# Fitting a nanobody to a charged patch on thioredoxin

This site on an Enterobacterales thioredoxin posed a mixed chemical problem: a tryptophan needed nonpolar cover, while the glutamates and arginine nearby needed water or polar partners. All structures and binding effects here were computed, and none was measured.

Target sequence: MAEMKDYSENNFHEVEWEEGISVVRFHAPWCPPCRSSSDVFEKFAEGLDASVHAGRVNTDTAPALAVRYEIWGLPTVIMFRDGQEVKRINGVKSLSVYRNAFEKI

Starting nanobody, numbered sequentially rather than by an antibody scheme: QVKLEESGGGLVQAGGSLRLSCAASGSSVILSKMGWFRQAPGKEREFVADIHFDDGATYYADSVKGRFTIYRDNYKNTVYLQMNSLKPEDTAVYYCNAKALETGKIYWGQGTQVTVSS

Predicted starting complex, target first:
């Protein structure tokens, strides 16, 4: 079971410099869709193998990451393989959308 | 194939400075970024700094922010780490790394020892 990590500008190198798969949700406290849909992403992450890095970025506290990854809507989930973005899912989506996207990466 | 060669390590007194260099060699290699990690005895390897080649953005670990500066040579795949105000806790083997633009493959150097005496 993958453990959910809080990423910031200080530790995002753990996503960018590692081989393997990372799934990262961009969110903010002022974002009502983010608050109402956080459980879906957490359930998705719970189903992932422990080797997968799962986490979230608060764009209010990590604005440089929001700029670098061109986050202009929330929530946004980005999936990385070997530190490179391979899938981007904008907006509130169902559990099956996340699972289907993950299987294809 | 990319080969990374670090240099510039050594023994220095606390409060002193060192500049590390890392030269990347390999035919027709385009890198997306280079960086530095370090490993002290009995500890896990930790991030120090990196520089992204597309826009020049730099990132630092909190423990070195304000004391260390990473920069690149405009004409080569070479990066430097200027380390100022060194502390005994900066003692470690410093490893350079690099990431290939197209493949995303990560390459590591063999490391250079930095020892800071009190």
């Amino acid at each position: 079971m993958a453990e959910m990590k809080d990423y910031s500008e200080n530790n995002f190198h753990e996503v960018e410099w590692e081989e393997g798969i990372s799934v990262v949700r961009f969110h903010a406290p002022w974002c009502p869709p983010c608050r109402s849909s956080s459980d879906v992403f957490e359930k998705f992450a719970e189903g992932l193998d422990a080797s997968v890095h799962a986490g979230r970025v608060n764009t209010d506290t990590a604005p440089a990451l929001a700029v670098r990854y061109e986050i202009w809507g929330l929530p946004t989930v980005i999936m990385f393989r070997d530190g490179q973005e391979v899938k981007r899912i904008n907006g509130v989506k169902s559990l099956s959308v996340y699972r289907n996207a993950f299987e294809k990466i | 194939q990319v080969k990374l060669e670090e240099s510039g390590g050594g023994l220095v007194q606390a409060g002193g400075s060192l500049r590390l260099s890392c030269a990347a060699s390999g035919s027709s290699v385009i890198l997306s970024k280079m960086g530095w990690f370090r490993q002290a005895p009995g500890k896990e390897r930790e991030f120090v700094a990196d520089i992204h080649f597309d826009d020049g953005a730099t990132y630092y670990a909190d423990s070195v922010k304000g004391r260390f500066t990473i920069y690149r040579d405009n004409y080569k795949n070479t990066v430097y780490l200027q380390m100022n105000s060194l502390k005994p806790e900066d003692t470690a083997v410093y490893y350079c790394n690099a990431k290939a633009l197209e493949t995303g493959k990560i390459y590591w150097g063999q490391g250079t020892q930095v020892t800071v005496s009190s």

Initially, binder residues Lys33, Phe37, Asp50, Asn97, Lys99 and Ile106 surrounded target Trp17, while His52, Asp55 and Tyr59 of the binder's CDR2 met target Arg68. Each variant was made from the running best, and only improvements were carried forward.

## CDR3 and CDR1 around target Trp17

The G104L+I106L variant was predicted to bind worse than the starting design. Binder Gly104 had grazed target Asp82 and Gln84, and binder Ile106 had rested against target Trp17 and Glu18. The variant could not be placed reliably, so no contacts explained the loss.

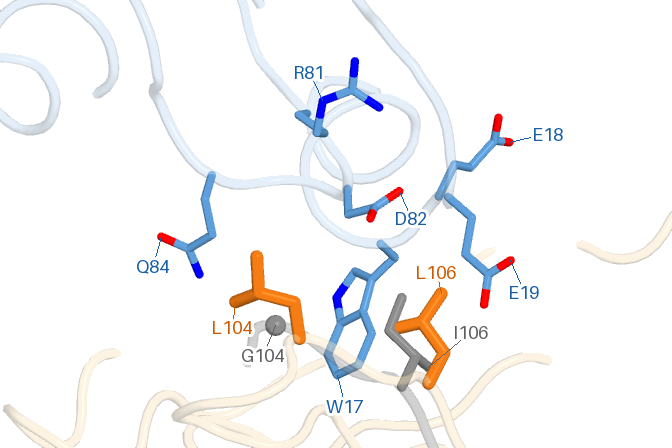
G104L+I106L near target Trp17, Glu18, Asp82 and Gln84, with old side chains gray, new ones orange and target residues blue. In every panel, a dashed line is a polar contact in that particular model; a bond that most other predictions lack is treated as absent in the text.

The K99Q+I106Y change seemed to hurt predicted binding. Binder Lys99 had hydrogen-bonded to the target backbone at Glu16, Asp82 and Gly83 and, like Ile106, covered target Trp17. No dependable pose emerged. Either losing the ammonium group or adding a bulky ring could have been responsible.

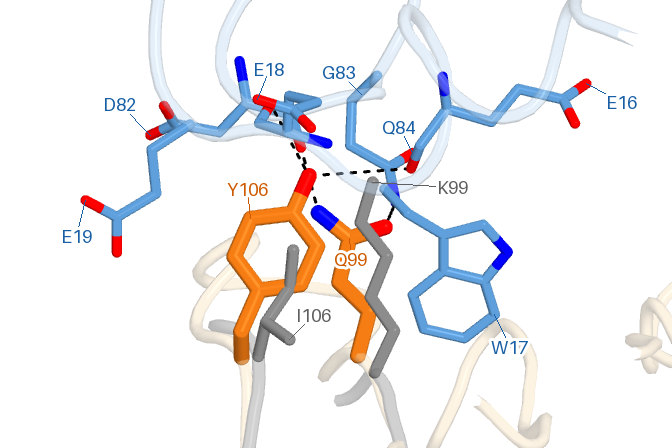
K99Q+I106Y near target Glu16, Trp17, Asp82 and Gly83.

With K33M present, the binder's modelled hold tightened, and the substitution was kept. Lysine had formed a salt bridge with target Glu16; methionine gave that up but still lay against Glu16 and Trp17. Partly burying a charge is costly, so a neutral, flexible chain may have provided the packing more cheaply.

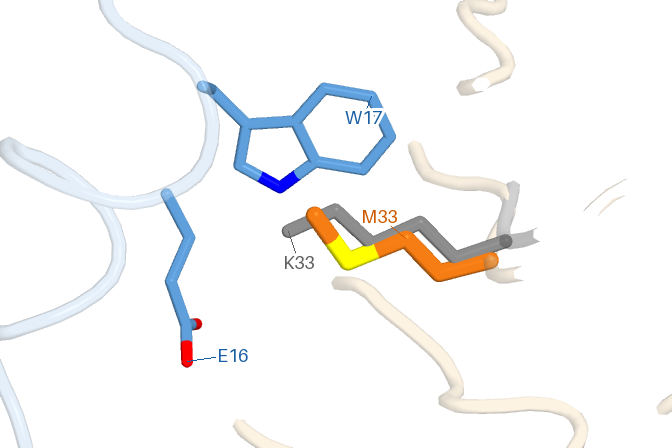
K33M beside target Glu16 and Trp17.

## CDR2 and the rim of the tryptophan pocket

Y59R came out ahead in the prediction and became the running best. Tyrosine had by then been leaning on target Glu9, whereas arginine lay against target His13 and formed a salt bridge with Glu16. Binder Asp50 also no longer sat close to that like-charged glutamate. These gains apparently outweighed placing a positive charge near target Arg68.

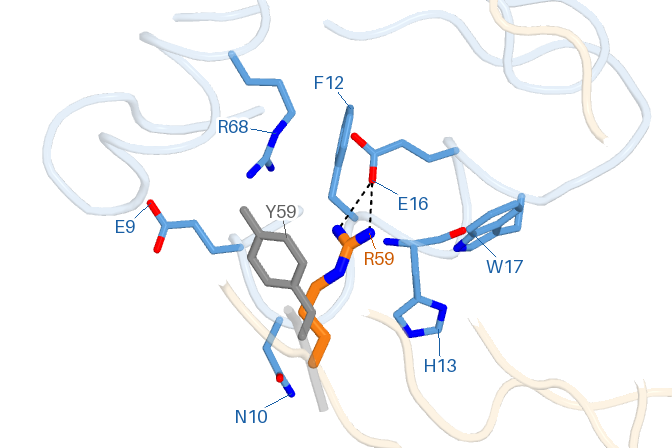
Y59R among target Glu9, His13, Glu16 and Arg68.

The G35I+H52Y variant was compared with the running best, and its predicted binding was worse. Binder Ile35 reached target Trp17 more fully than glycine had, and binder Tyr52 traded histidine's hydrogen bond to target Arg68 for one to Glu16. However, binder Asp50 lost its packing against Trp17 and approached Glu16 again, suggesting that the added bulk disturbed its neighbours.

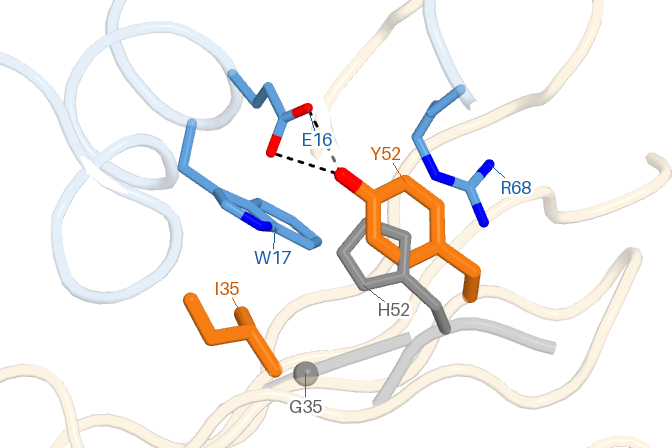
G35I+H52Y near target Glu16, Trp17 and Arg68.

The I106W change seemed to hurt modelled binding badly. Isoleucine had sat against target Trp17, and with tryptophan no trustworthy pose was found. The double ring was perhaps too large, consistent with the earlier variant carrying tyrosine here.

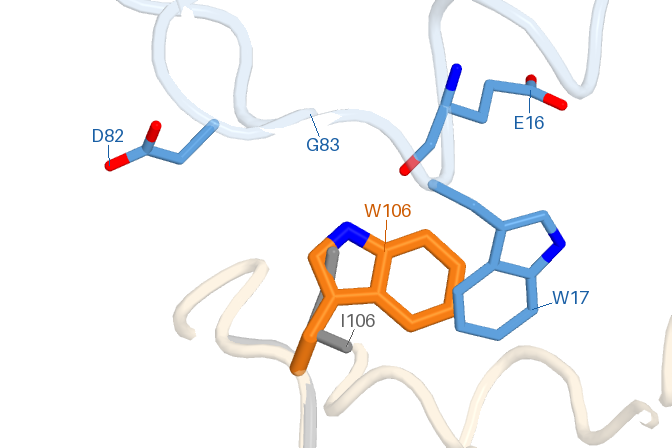
I106W laid onto the earlier pose, near target Trp17 and Asp82.

With R59S present, the predicted hold loosened. Serine only brushed target Glu9 and Arg68, giving up arginine's contact with His13 and its salt bridge to Glu16. Binder Asp55 also lost its salt bridge to target Arg68. Serine was probably too short to engage this surface.

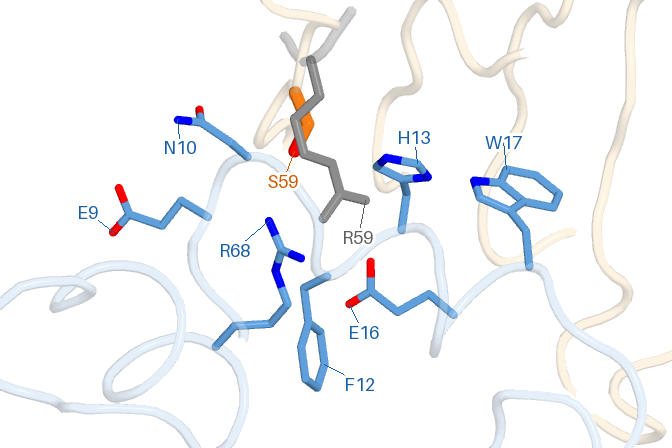
R59S among target Glu9, His13, Glu16 and Arg68.

L31F+I106N came out ahead of the running best in the calculation, and both substitutions were carried forward. Binder Asn106 preserved the packing against target Trp17 and added hydrogen bonds to the backbone of Glu16 and Asp82. Binder position 31 had no steady contact before or after. The amide was thus the likelier contributor, though neither substitution was tried alone.

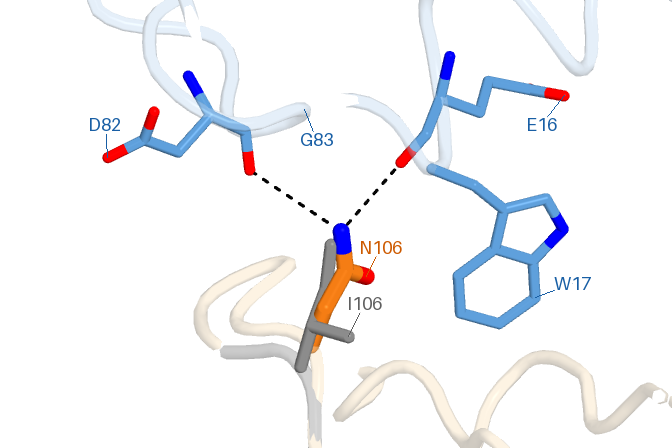
I106N beside target Glu16, Trp17 and Asp82.

The R59Y+N106I variant was judged far worse in predicted binding. Binder Arg59 had been hydrogen-bonding to the backbone of target Glu9, lying along Asn10 and His13, and pairing with Glu16. Tyrosine merely rested on Glu9, while binder Ile106 could not make asparagine's hydrogen bonds. Binder Asp50 also returned close to target Glu16.

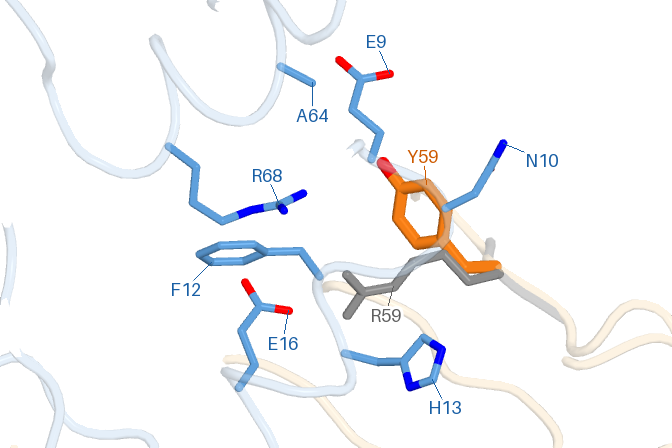
R59Y among target Glu9, Asn10, His13 and Glu16.

The D54Y change seemed to do essentially nothing to computed binding. Aspartate had only skimmed target Arg68, and tyrosine found no lasting partner, so this binder position probably lay outside the working interface.

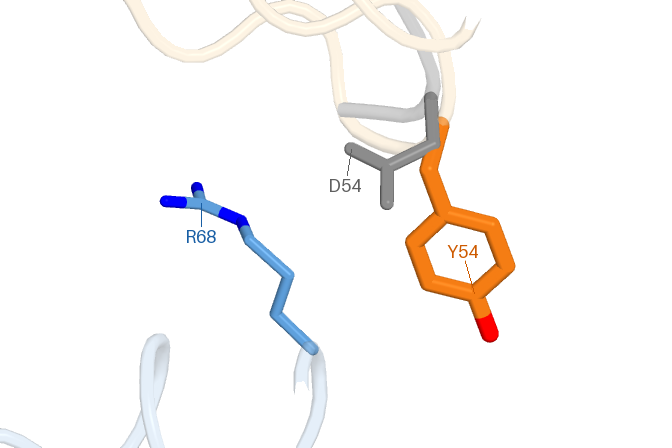
D54Y near target Arg68.

With D55G+R59H present, the modelled hold loosened greatly. Binder Asp55 had by then been making only marginal contact with target Arg68, and glycine had no steady contact. Binder His59 hydrogen-bonded to Arg68 but lost arginine's reach across target Glu9, Asn10, His13 and Glu16. That loss was a plausible cause, although glycine may also have made the loop floppier.

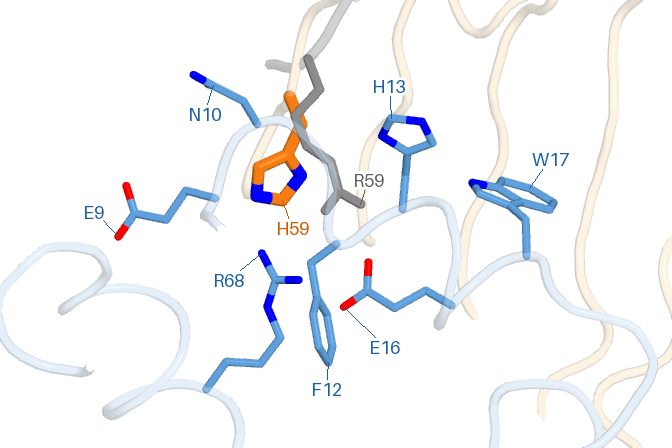
R59H among target Glu9, His13, Glu16 and Arg68.

G35R+A98F came out far behind the running best in the prediction. Both original binder residues were small and lay at the edge of contact with target Trp17. The variant had no reliable placement; its large side chains may have filled the space for Trp17 or strained the nanobody itself.

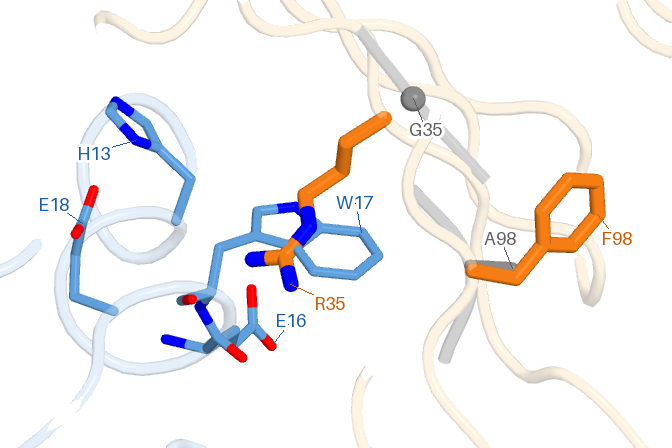
G35R+A98F laid onto the earlier pose, near target His13, Glu16 and Trp17.

## The surface between target Glu9 and Arg68

The R59K variant was set against the running best, and its computed binding was far worse. Lysine kept the salt bridge to target Glu16 and the contact with His13, but lost the Glu9 backbone hydrogen bond and the Asn10 packing. Binder Asp50 again neared Glu16. Positive charge alone was evidently insufficient, and arginine's broad guanidinium group probably mattered.

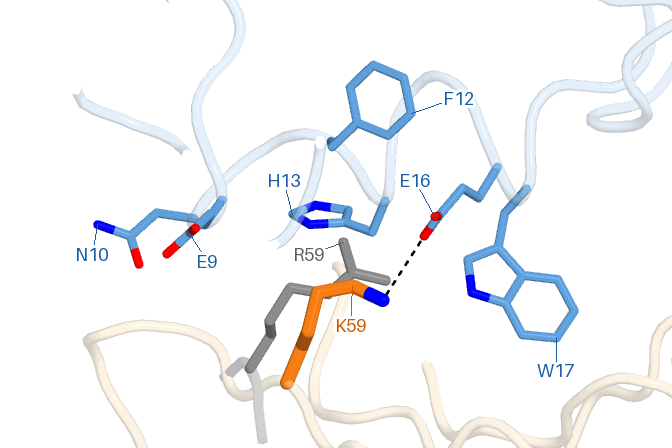
R59K among target Glu9, Asn10, His13 and Glu16.

The R59L+N106I change seemed to help predicted binding, and it became the running best. The pose shifted, with binder Leu59 giving up arginine's salt bridge to nestle against target Glu9, Ala64, Leu65 and Arg68. Binder Asp50 gained a salt bridge to Arg68, despite sitting near Glu16 again, and binder Phe37 reached target His13. Binder Ile106 lost asparagine's hydrogen bonds but stayed on Trp17.

The earlier R59Y+N106I variant differed from this one only at binder position 59, which isolated leucine's advantage over tyrosine. A compact aliphatic chain presumably fitted the nonpolar patch better than a rigid ring did.

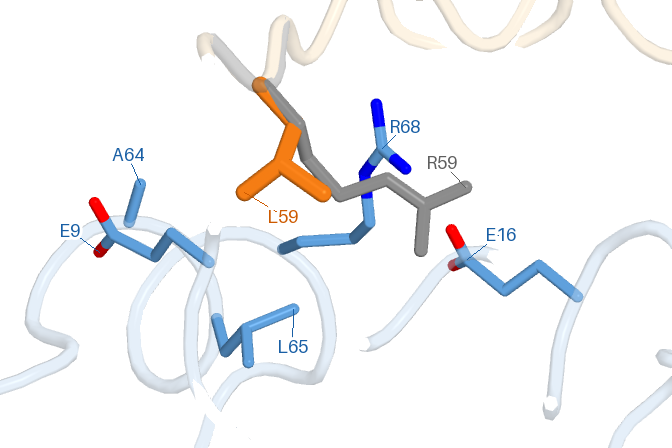
R59L near target Glu9, Ala64, Leu65 and Arg68, with the old binder laid onto the new pose.

With G56N+L59Y present, the predicted hold loosened sharply. Binder position 56 had no steady contact either way. Binder Tyr59 touched target Glu9 and hydrogen-bonded to Arg68, but left Ala64 and Leu65, and Arg68 lost its links to binder Asp50 and the Ala57 backbone. This agreed with the preference for leucine, though replacing a loop glycine could have added strain.

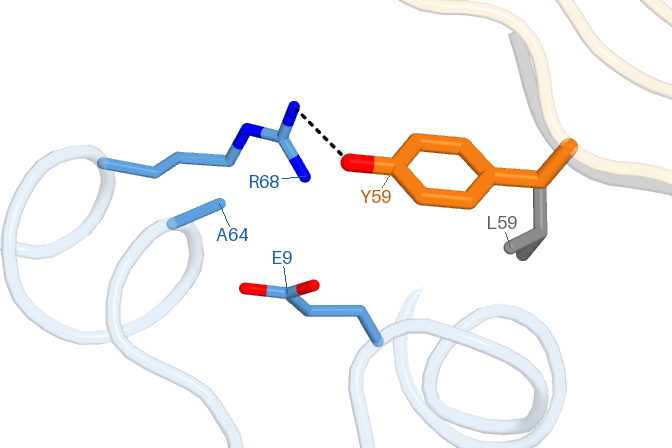
L59Y near target Glu9, Ala64 and Arg68, with the old binder laid onto the new pose.

## Around target Arg68 and Gln84

H52K came out about level with the running best in the prediction, so histidine stayed. Both side chains lay against target Arg68, suggesting that this contact tolerated different chemistry. Binder Lys99 lost its hydrogen bond to the target Asp82 backbone without evident cost.

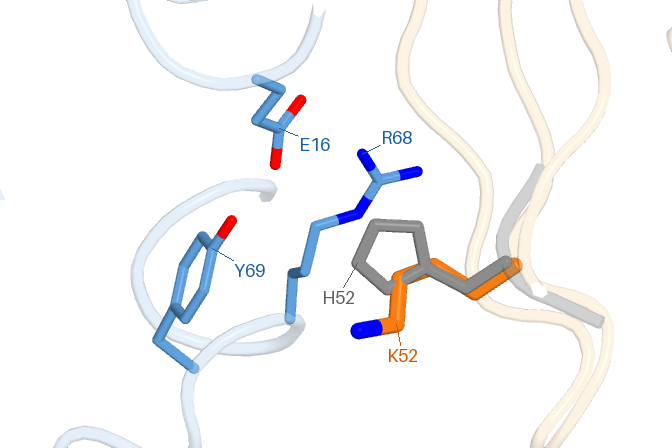
H52K near target Glu16, Arg68 and Tyr69.

The D50K variant was judged far worse in modelled binding. Although close to target Glu16, binder Asp50 had packed against and hydrogen-bonded to target Trp17 while pairing with Arg68. Lysine yielded no credible pose. It could not accept a hydrogen bond from the indole and would probably have repelled Arg68.

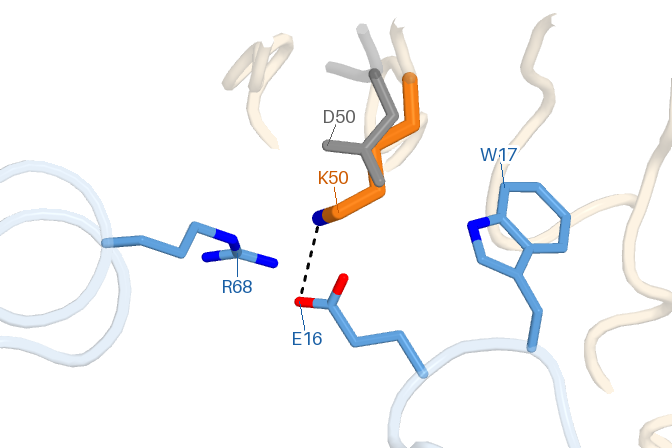
D50K among target Glu16, Trp17 and Arg68.

The L101R change seemed to make little difference to predicted binding and was not kept. Leucine and arginine alike only grazed target Gln84, and a hydrogen bond gained between binder His52 and target Arg68 brought no clear benefit.

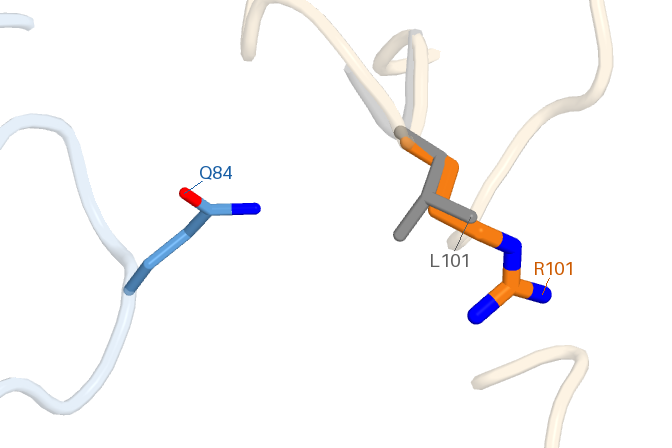
L101R beside target Gln84.

## The interface as a whole

The overall best design carried L31F+K33M+Y59L, with binder position 106 back at isoleucine. It was predicted to bind far better than the start, and its interface was modelled with confidence.

Final sequence: QVKLEESGGGLVQAGGSLRLSCAASGSSVIFSMMGWFRQAPGKEREFVADIHFDDGATLYADSVKGRFTIYRDNYKNTVYLQMNSLKPEDTAVYYCNAKALETGKIYWGQGTQVTVSS

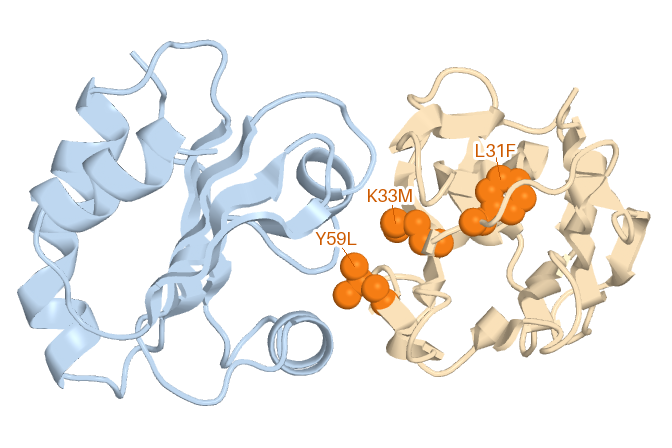
The final complex, with the target pale blue, the binder pale orange and the L31F, K33M and Y59L side chains as orange spheres.

The predictions favored a snug enclosure of target Trp17 by binder Met33, Phe37, Asp50, Asn97, Lys99 and Ile106. Binder position 33 did better with methionine than lysine, and position 106 accommodated isoleucine or asparagine. Two binder charges appeared worth keeping: Asp50, which linked target Trp17 and Arg68, and Lys99, which reached the target backbone but was never substituted alone.

At binder position 59, the predictions favored broad contact, either from arginine spanning target Glu9 to Glu16 or, in the best design, from leucine against target Ala64 and Leu65. Binder positions 52, 54 and 101 tolerated their single substitutions, and the contribution of Phe31 remained unresolved. The predictions argued against serine, lysine or tyrosine at 59, charge reversal at 50 and tryptophan at 106. On the evidence of paired substitutions only, they also disfavored histidine at 59 and added bulk at 35 and 98.